Scientist: A lone phenylalanine stands out among the leucines and charged side chains of this helical site. The target is vacuolar protein sorting-associated protein 2-like protein 1 from flowering plants, possibly just one domain.

Target: MSFLFGQKKSPAELLRENKRMLDKSIREIERERQGLQNQEKKLIAEIKKTAKQGQMGAVKVMAKDLIRTRHQITKFYALKSQLQGVSLRIQTLKSTQAMGEAMKGVTKAMGQMNRQMKPTSFAEDYARV

Starting binder, a 77-residue minibinder built on two helices: MTREERKKRIKKRAKRLRKIAAELVKQFKALVELLKNEDLDDSEKEGIQELLLELLRVIISIIAFRKEIAEEVEEDE

Predicted complex (target, then binder):
Amino acid sequence: MSFLFGQKKSPAELLRENKRMLDKSIREIERERQGLQNQEKKLIAEIKKTAKQGQMGAVKVMAKDLIRTRHQITKFYALKSQLQGVSLRIQTLKSTQAMGEAMKGVTKAMGQMNRQMKPTSFAEDYARV
Amino acid sequence: MTREERKKRIKKRAKRLRKIAAELVKQFKALVELLKNEDLDDSEKEGIQELLLELLRVIISIIAFRKEIAEEVEEDE
């Protein structure tokens, strides 16, 4: 019976592993934000050049892409900030307070998220984009 | 930038967001399994529950963000 689980990791070990992977995800998000910022700079230069050439139809499309790029930069920054907060809370976990009934909501949301995150459904939605 | 280059960048970004979401879901599940540990006191369990809520909010945000990116590509078609 017990052989199925092998060596049990301590709560402290699990938290350290979780924080390490979370910090890796934070770095990946920041890398995406920096790439988008570089893309924004290039797009601004392209818009100026294209406008001087009188190609205002193309400028209109580029301006839409610029707005979307700036919005995405903001989204990545917000995600980074949120995850940094989670990472800090892992460090201070033993000093937290009671949260009672919130667990019922978490359980329900987790079930919905698992169905939404199954590889086939998620892959089918966006694999071709 | 060409239309094909833009589509390639968007697909790559969406794939990275999916990967990040999948990793966060794994972390969420690990924290749920930690709640089953009988060695945790009530304060520790409640702290993990708060952490789960914050992490869930981020996961939902990433999924919505990826969907938004995909819809933007379709609008430009």

Colleague: That is the target's Phe76. Every structure and change in binding we discuss is computed, not measured.

Scientist: Take valine in place of the binder's Leu34, which rests against the target's Pro11, Leu14 and Leu15. Would that make the binder better?

Colleague: Probably not; the prediction is worse. Valine keeps only Leu14, apparently too short to span the patch.

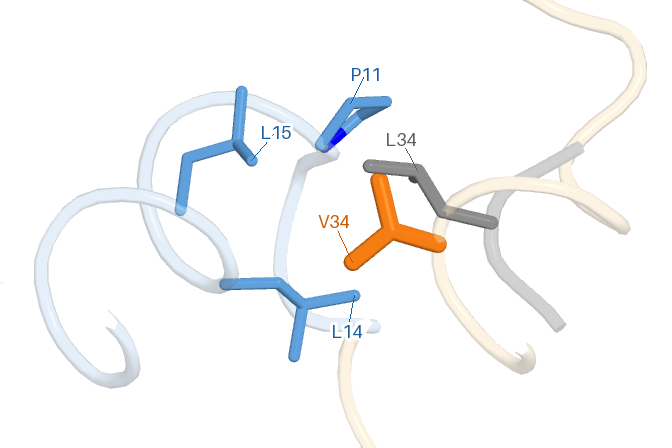
Valine in place of Leu34 near Pro11, Leu14 and Leu15, with the old side chain gray, the new orange and target residues blue. In every panel, a dashed line is a polar contact in that particular model; the text goes by what most predictions agree on, which may be fewer bonds.

Scientist: Try methionine in place of Leu35 and tyrosine in place of Arg66, which touch the target's Met103 and Phe122 respectively. Better or worse binding?

Colleague: Far worse, as modelled. The mutant cannot be placed reliably, so its contacts cannot single out either mutation.

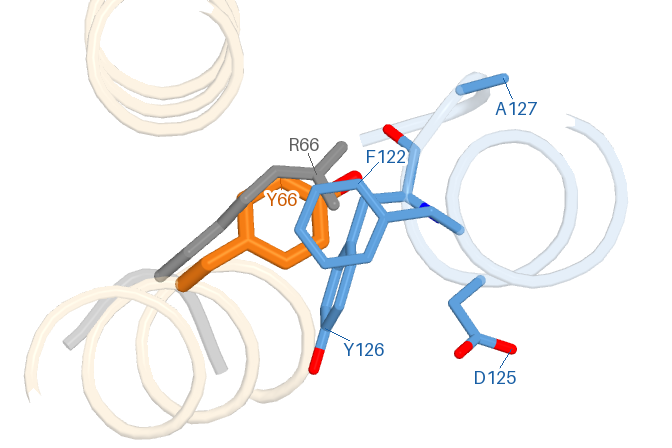
Tyrosine in place of Arg66, overlaid on the earlier pose near Phe122 and Tyr126.

Scientist: Now lysine in place of Leu51, which lies against the target's Val86, Arg89 and Ile90, with isoleucine in place of Arg66. Is binding increased, decreased or unchanged?

Colleague: Greatly decreased in the prediction, again with an uncertain pose. Lysine could suit that greasy, positively charged patch poorly, but the second mutation clouds the cause.

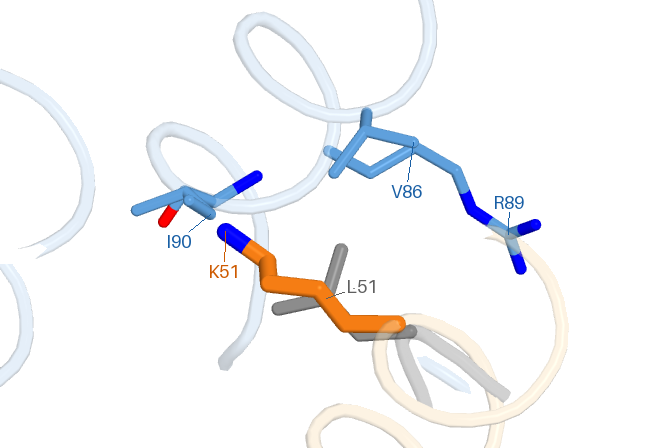
Lysine in place of Leu51, overlaid on the earlier pose near Val86, Arg89 and Ile90.

Scientist: Would glutamine in place of Leu17, with isoleucine in place of Leu52, tighten or loosen the grip? Leu17 meets the target's Phe76; Leu52 grazes its Val106.

Colleague: Loosen it, by prediction. Both contacts persist, but the binder's Arg13 loses the target's Phe76 and Gln72. A polar amide may suit the ring less well, though neither mutation is isolated.

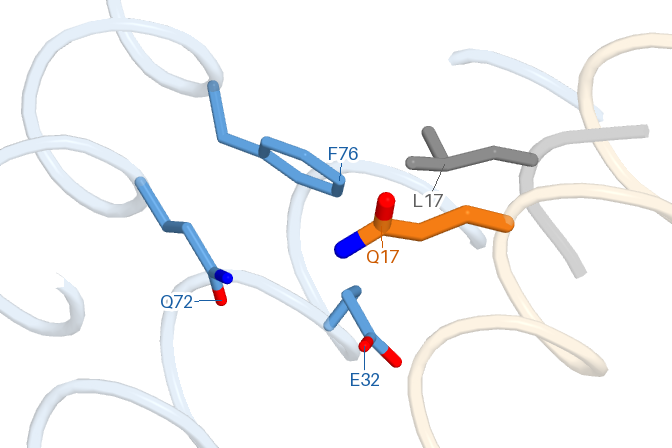
Glutamine in place of Leu17, near Glu32, Gln72 and Phe76.

Scientist: Arg13 touches the target's Leu36 and Phe76 and hydrogen-bonds to its Gln39 and Gln72; Val32 brushes its Met110. Would histidine in place of Arg13 and tyrosine in place of Val32 help?

Colleague: Probably not; the model looks worse and the pose shifts. Histidine keeps Leu36 and Phe76 but bonds to the target's Glu32 instead of the glutamines, perhaps lacking reach. Tyrosine finds no lasting partner.

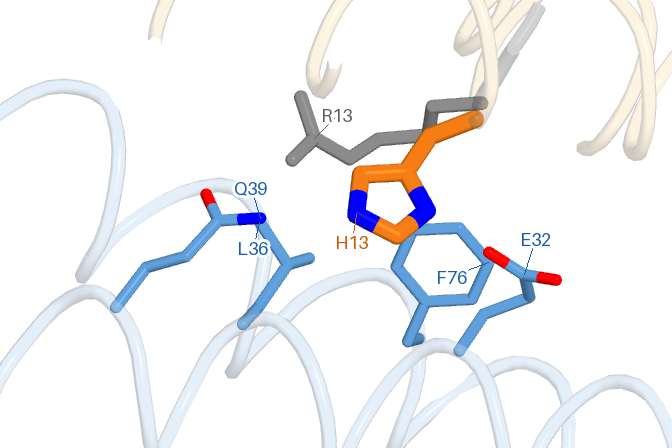
Histidine in place of Arg13 near Glu32, Gln39 and Phe76, with the old binder overlaid on the new pose.

Scientist: What about tyrosine in place of Arg66 alone, beside the target's Phe122? Better or worse?

Colleague: Worse, as predicted, with no dependable pose to explain why. The paired mutant fell further, suggesting methionine at 35 added a cost.

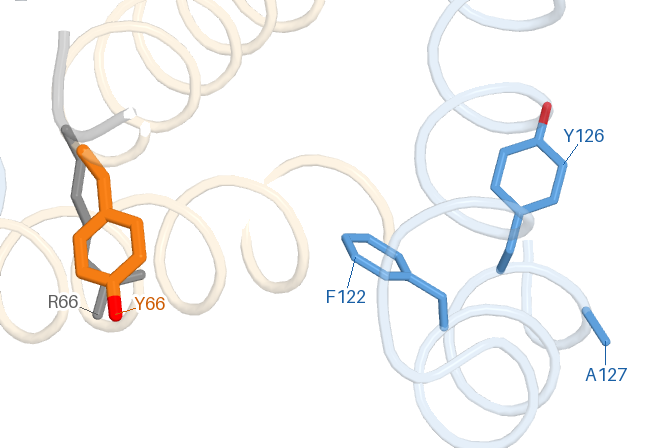
Tyrosine in place of Arg66, near Phe122, Tyr126 and Ala127.

Scientist: Ile63 nestles against the target's Met113, Gln116 and Met117. How would you classify alanine in place of Ile63?

Colleague: Predicted binding is increased, making this the best design so far. Alanine only skims Gln116 and Met117. Fewer contacts don't explain a gain, though the branched side chain may have crowded that stretch.

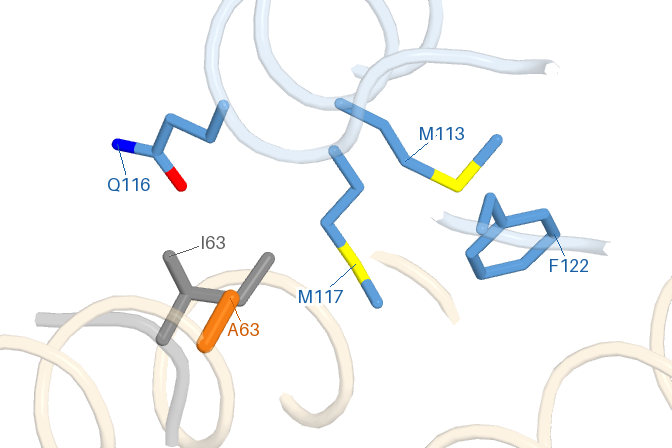
Alanine in place of Ile63, near Met113, Gln116 and Met117.

Scientist: In that design, Leu53 has no regular target partner. Would tyrosine in place of Leu53 tighten or loosen the grip?

Colleague: Loosen it, the model suggests. Tyrosine finds no partner either, the pose moves, and the binder's Gln27 leaves the target's Leu22. The effect may be indirect.

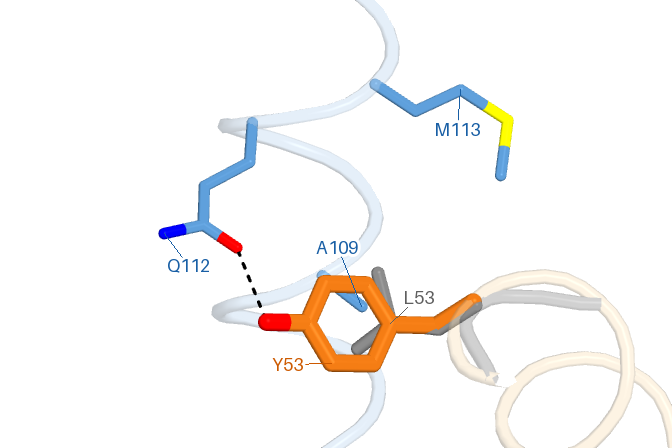
Tyrosine in place of Leu53 near Ala109 and Met113, with the old binder overlaid on the new pose.

Scientist: Would threonine in place of Ala22 and asparagine in place of Leu56 improve things? Ala22 makes no stable target contact; Leu56 touches the target's Ala109.

Colleague: Probably not; the prediction is far worse. Threonine stays unengaged and asparagine hardly reaches Ala109. Both residues favor helices less than those they replace, so the binder's fold may suffer.

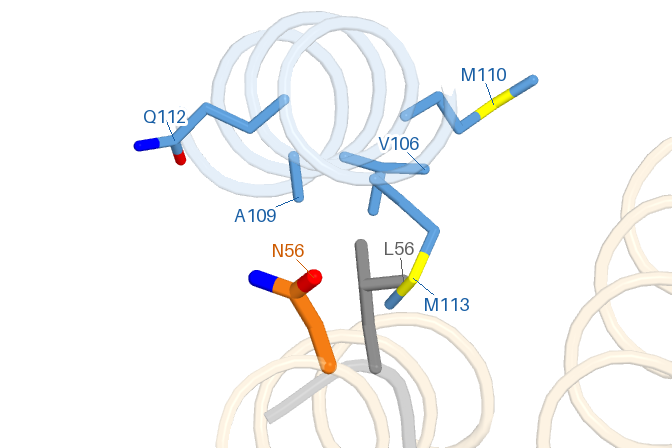
Asparagine in place of Leu56, near Val106, Ala109 and Met113.

Scientist: Consider threonine in place of Asp42, which grazes the target's Thr96, and serine in place of Val58, which sits against its Gln82 and Leu83. Better or worse?

Colleague: Far worse in the model, with a shifted pose. Threonine has no steady contact, and serine keeps only Leu83. Losing nonpolar bulk at 58 is a plausible but unseparated cause.

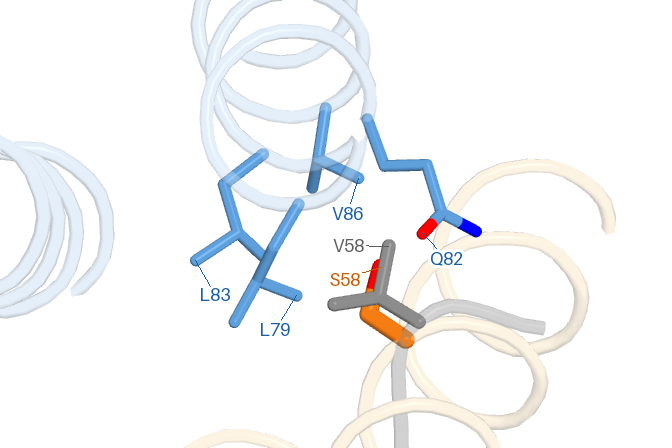
Serine in place of Val58, near Gln82, Leu83 and Val86.

Scientist: Ile10 has no consistent target contact. Does arginine in place of Ile10 increase binding, decrease it or leave it unchanged?

Colleague: It increases predicted binding and is carried forward. The pose adjusts, and arginine forms a salt bridge with the target's Asp65. That attraction apparently outweighs the like charge of the target's nearby Arg68.

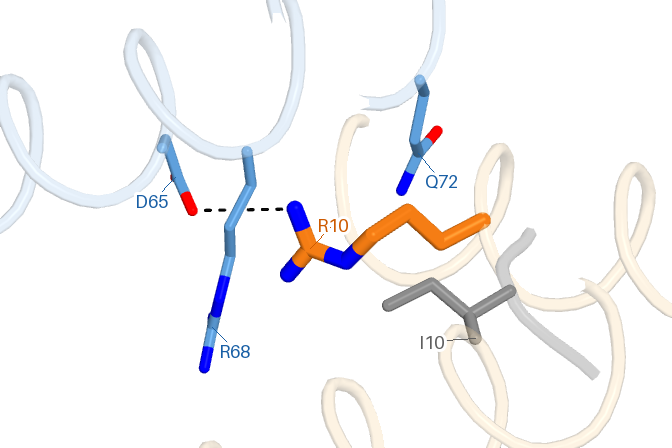
Arginine in place of Ile10, near Asp65, Arg68 and Gln72.

Scientist: Arg6 now touches the target's Leu43 and forms salt bridges with its Glu46 and Asp65. Would methionine in place of Arg6 tighten or loosen the grip?

Colleague: Neither, likely; the prediction is about level, so arginine stays. Methionine merely leans on Asp65. Those bridges seem dispensable, perhaps because the binder's Arg10 also pairs with Asp65.

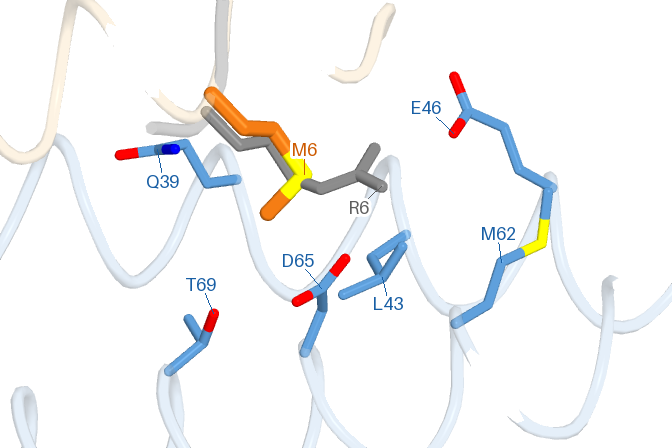
Methionine in place of Arg6, near Leu43, Glu46 and Asp65.

Scientist: Arg18 touches the target's Ala127 and Val129, hydrogen-bonding to their backbone, while the binder's Glu46 skims target residues 99 to 101. Would tyrosine in place of each be an improvement?

Colleague: Probably not; it is modelled as worse. The pose shifts, with Tyr18 meeting the target's Met117 and Asp125, and Tyr46 its Ser95, Thr96 and Gln97. Those contacts may not repay the rearrangement.

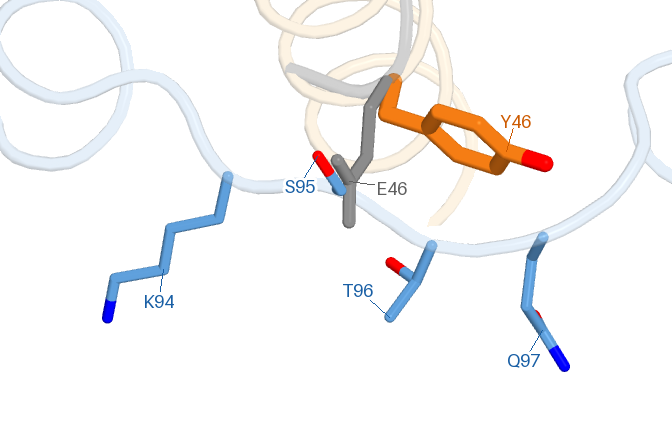
Tyrosine in place of Glu46 near Ser95, Thr96 and Gln97, with the old binder overlaid on the new pose.

Scientist: Try tyrosine in place of Arg18 again, now with tyrosine in place of Glu68, which hydrogen-bonds to the target's His71. Better or worse than the best design so far?

Colleague: Far worse, by prediction. Tyr18 meets the target's Phe122, and Tyr68 touches His71 without the hydrogen bond. That loss may matter, but neither tyrosine appears alone.

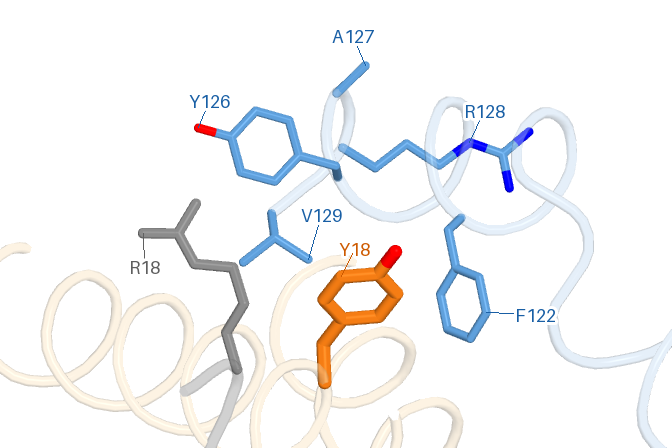
Tyrosine in place of Arg18, near Phe122, Ala127 and Val129.

Scientist: Phe65 lies among the target's Gln72, Lys75, Phe76 and Leu79; Glu75 forms salt bridges with its Lys64 and Arg68. Classify tyrosine in place of Phe65 with methionine in place of Glu75.

Colleague: Predicted binding is sharply decreased. Tyrosine bonds to Gln72's backbone but loses Leu79, and methionine forfeits both bridges. Either poorer ring fit or lost charge pairing could be responsible.

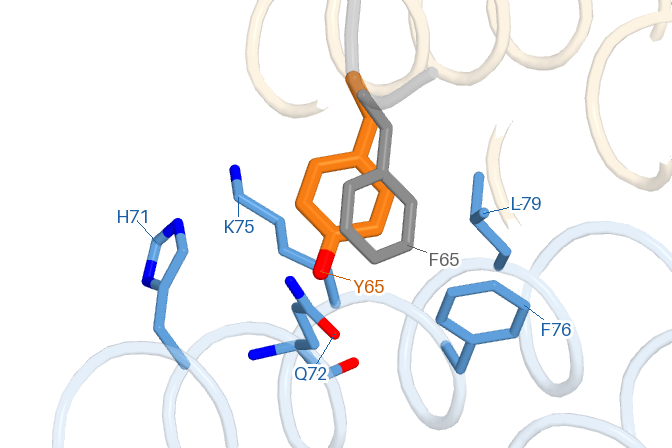
Tyrosine in place of Phe65, near Gln72, Lys75, Phe76 and Leu79.

Scientist: Ser43 just brushes the target's Ala98. Would tyrosine in place of Ser43 tighten or loosen the grip?

Colleague: Neither, the model suggests, so serine stays. The ring finds no lasting contact and presumably has little to contribute there.

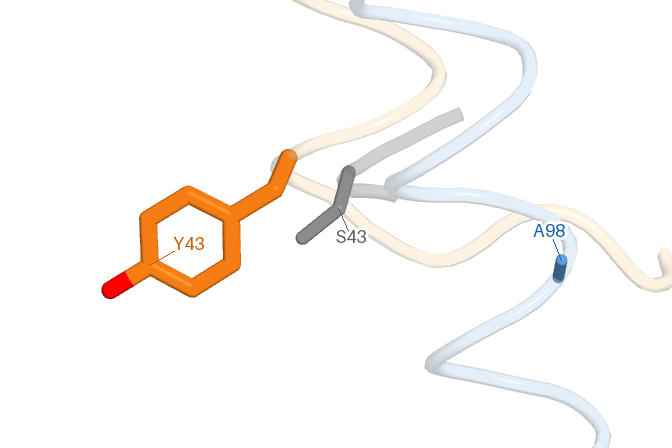
Tyrosine in place of Ser43, near Ala98.

Scientist: Would lysine in place of Arg18, with valine in place of Leu51, make a better binder? Arg18 holds the target's tail, and Leu51 now meets its Arg89 and Ile90.

Colleague: Probably, yes; the prediction improves and both are kept. Lysine lets go of the tail, valine retains both partners, and the binder's Gln27 gains a hydrogen bond to the backbone of the target's Met21. The tail contacts seem unnecessary, though neither mutation can take the credit alone.

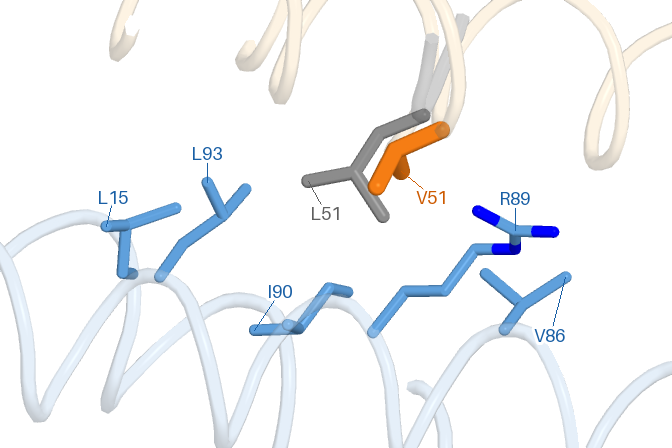
Valine in place of Leu51, near Val86, Arg89 and Ile90.

Scientist: Take tyrosine in place of Lys12, which has no steady partner, and valine in place of Glu44, which grazes the target's Leu93, Thr96 and Gln97. Better or worse?

Colleague: Better, as modelled, giving the best design so far. Tyrosine skims the target's Glu32, valine settles against all three residues, and the binder's Asp39 gains contacts with the target's Pro11 and Gln97. A compact nonpolar group plausibly suits Leu93, though tyrosine may contribute.

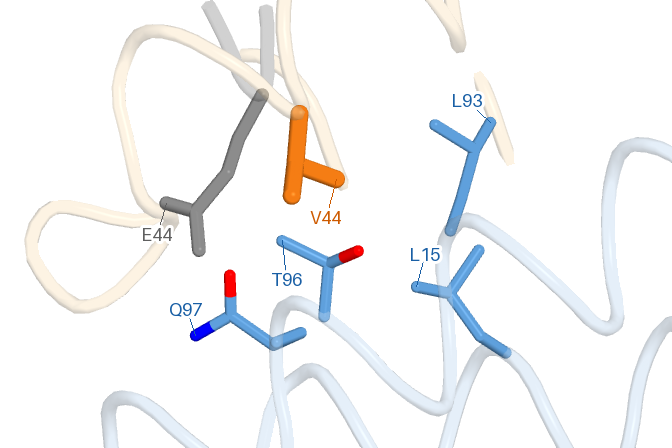
Valine in place of Glu44, near Leu93, Thr96 and Gln97.

Scientist: Met1 touches the target's Gln39 and makes a backbone hydrogen bond with its Glu46; Asp39 touches its Pro11 and makes one with its Gln97. Classify isoleucine in place of Met1 with asparagine in place of Asp39.

Colleague: Unchanged in the prediction, so neither is kept. Only the Gln39 contact goes. Backbone bonds depend little on side chains, which may explain the tolerance.

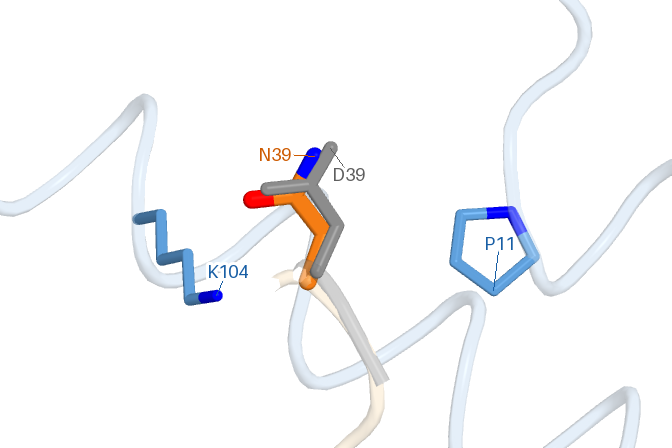
Asparagine in place of Asp39, near Pro11 and Lys104.

Scientist: Which design comes out best overall?

Colleague: The one carrying Arg10, Tyr12, Lys18, Val44, Val51 and Ala63. It is predicted to bind far better than the start, with a confidently modelled interface.

Its sequence: MTREERKKRRKYRAKRLKKIAAELVKQFKALVELLKNEDLDDSVKEGIQEVLLELLRVIISIAAFRKEIAEEVEEDE

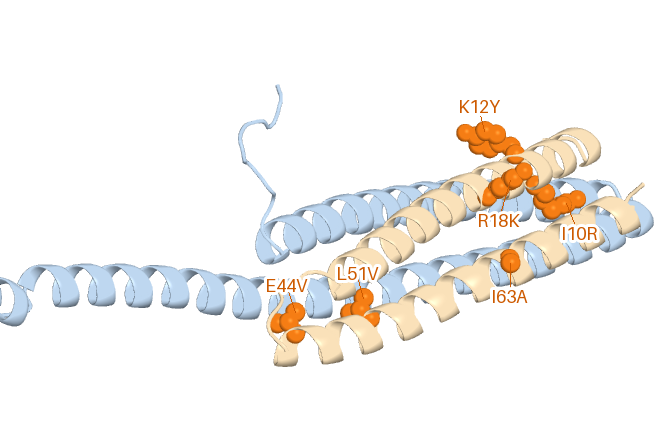
The final complex, with the target pale blue, the binder pale orange and changed side chains as orange spheres.

Scientist: So what does this target want from a binder?

Colleague: The predictions favor a nonpolar stripe along both helices: Leu34 reaching the target's Pro11, Leu14 and Leu15, Val44 at its Leu93, Val51 at its Ile90, Val58 at its Leu83, and Leu17 and Phe65 around its Phe76. At the charged end, they favor Arg10 facing the target's Asp65, Arg13 reaching its Gln39, Glu68 at its His71, and Glu75 pairing with its Lys64 and Arg68. Many of these assignments rest on paired mutations and remain tentative.

Position 63 does better small, while the salt bridges at 6 and tail contacts at 18 look optional. The predictions argue against shortening Leu34, putting tyrosine at 53 or 66 and, less certainly, placing polar side chains at 17, 51, 56 or 58.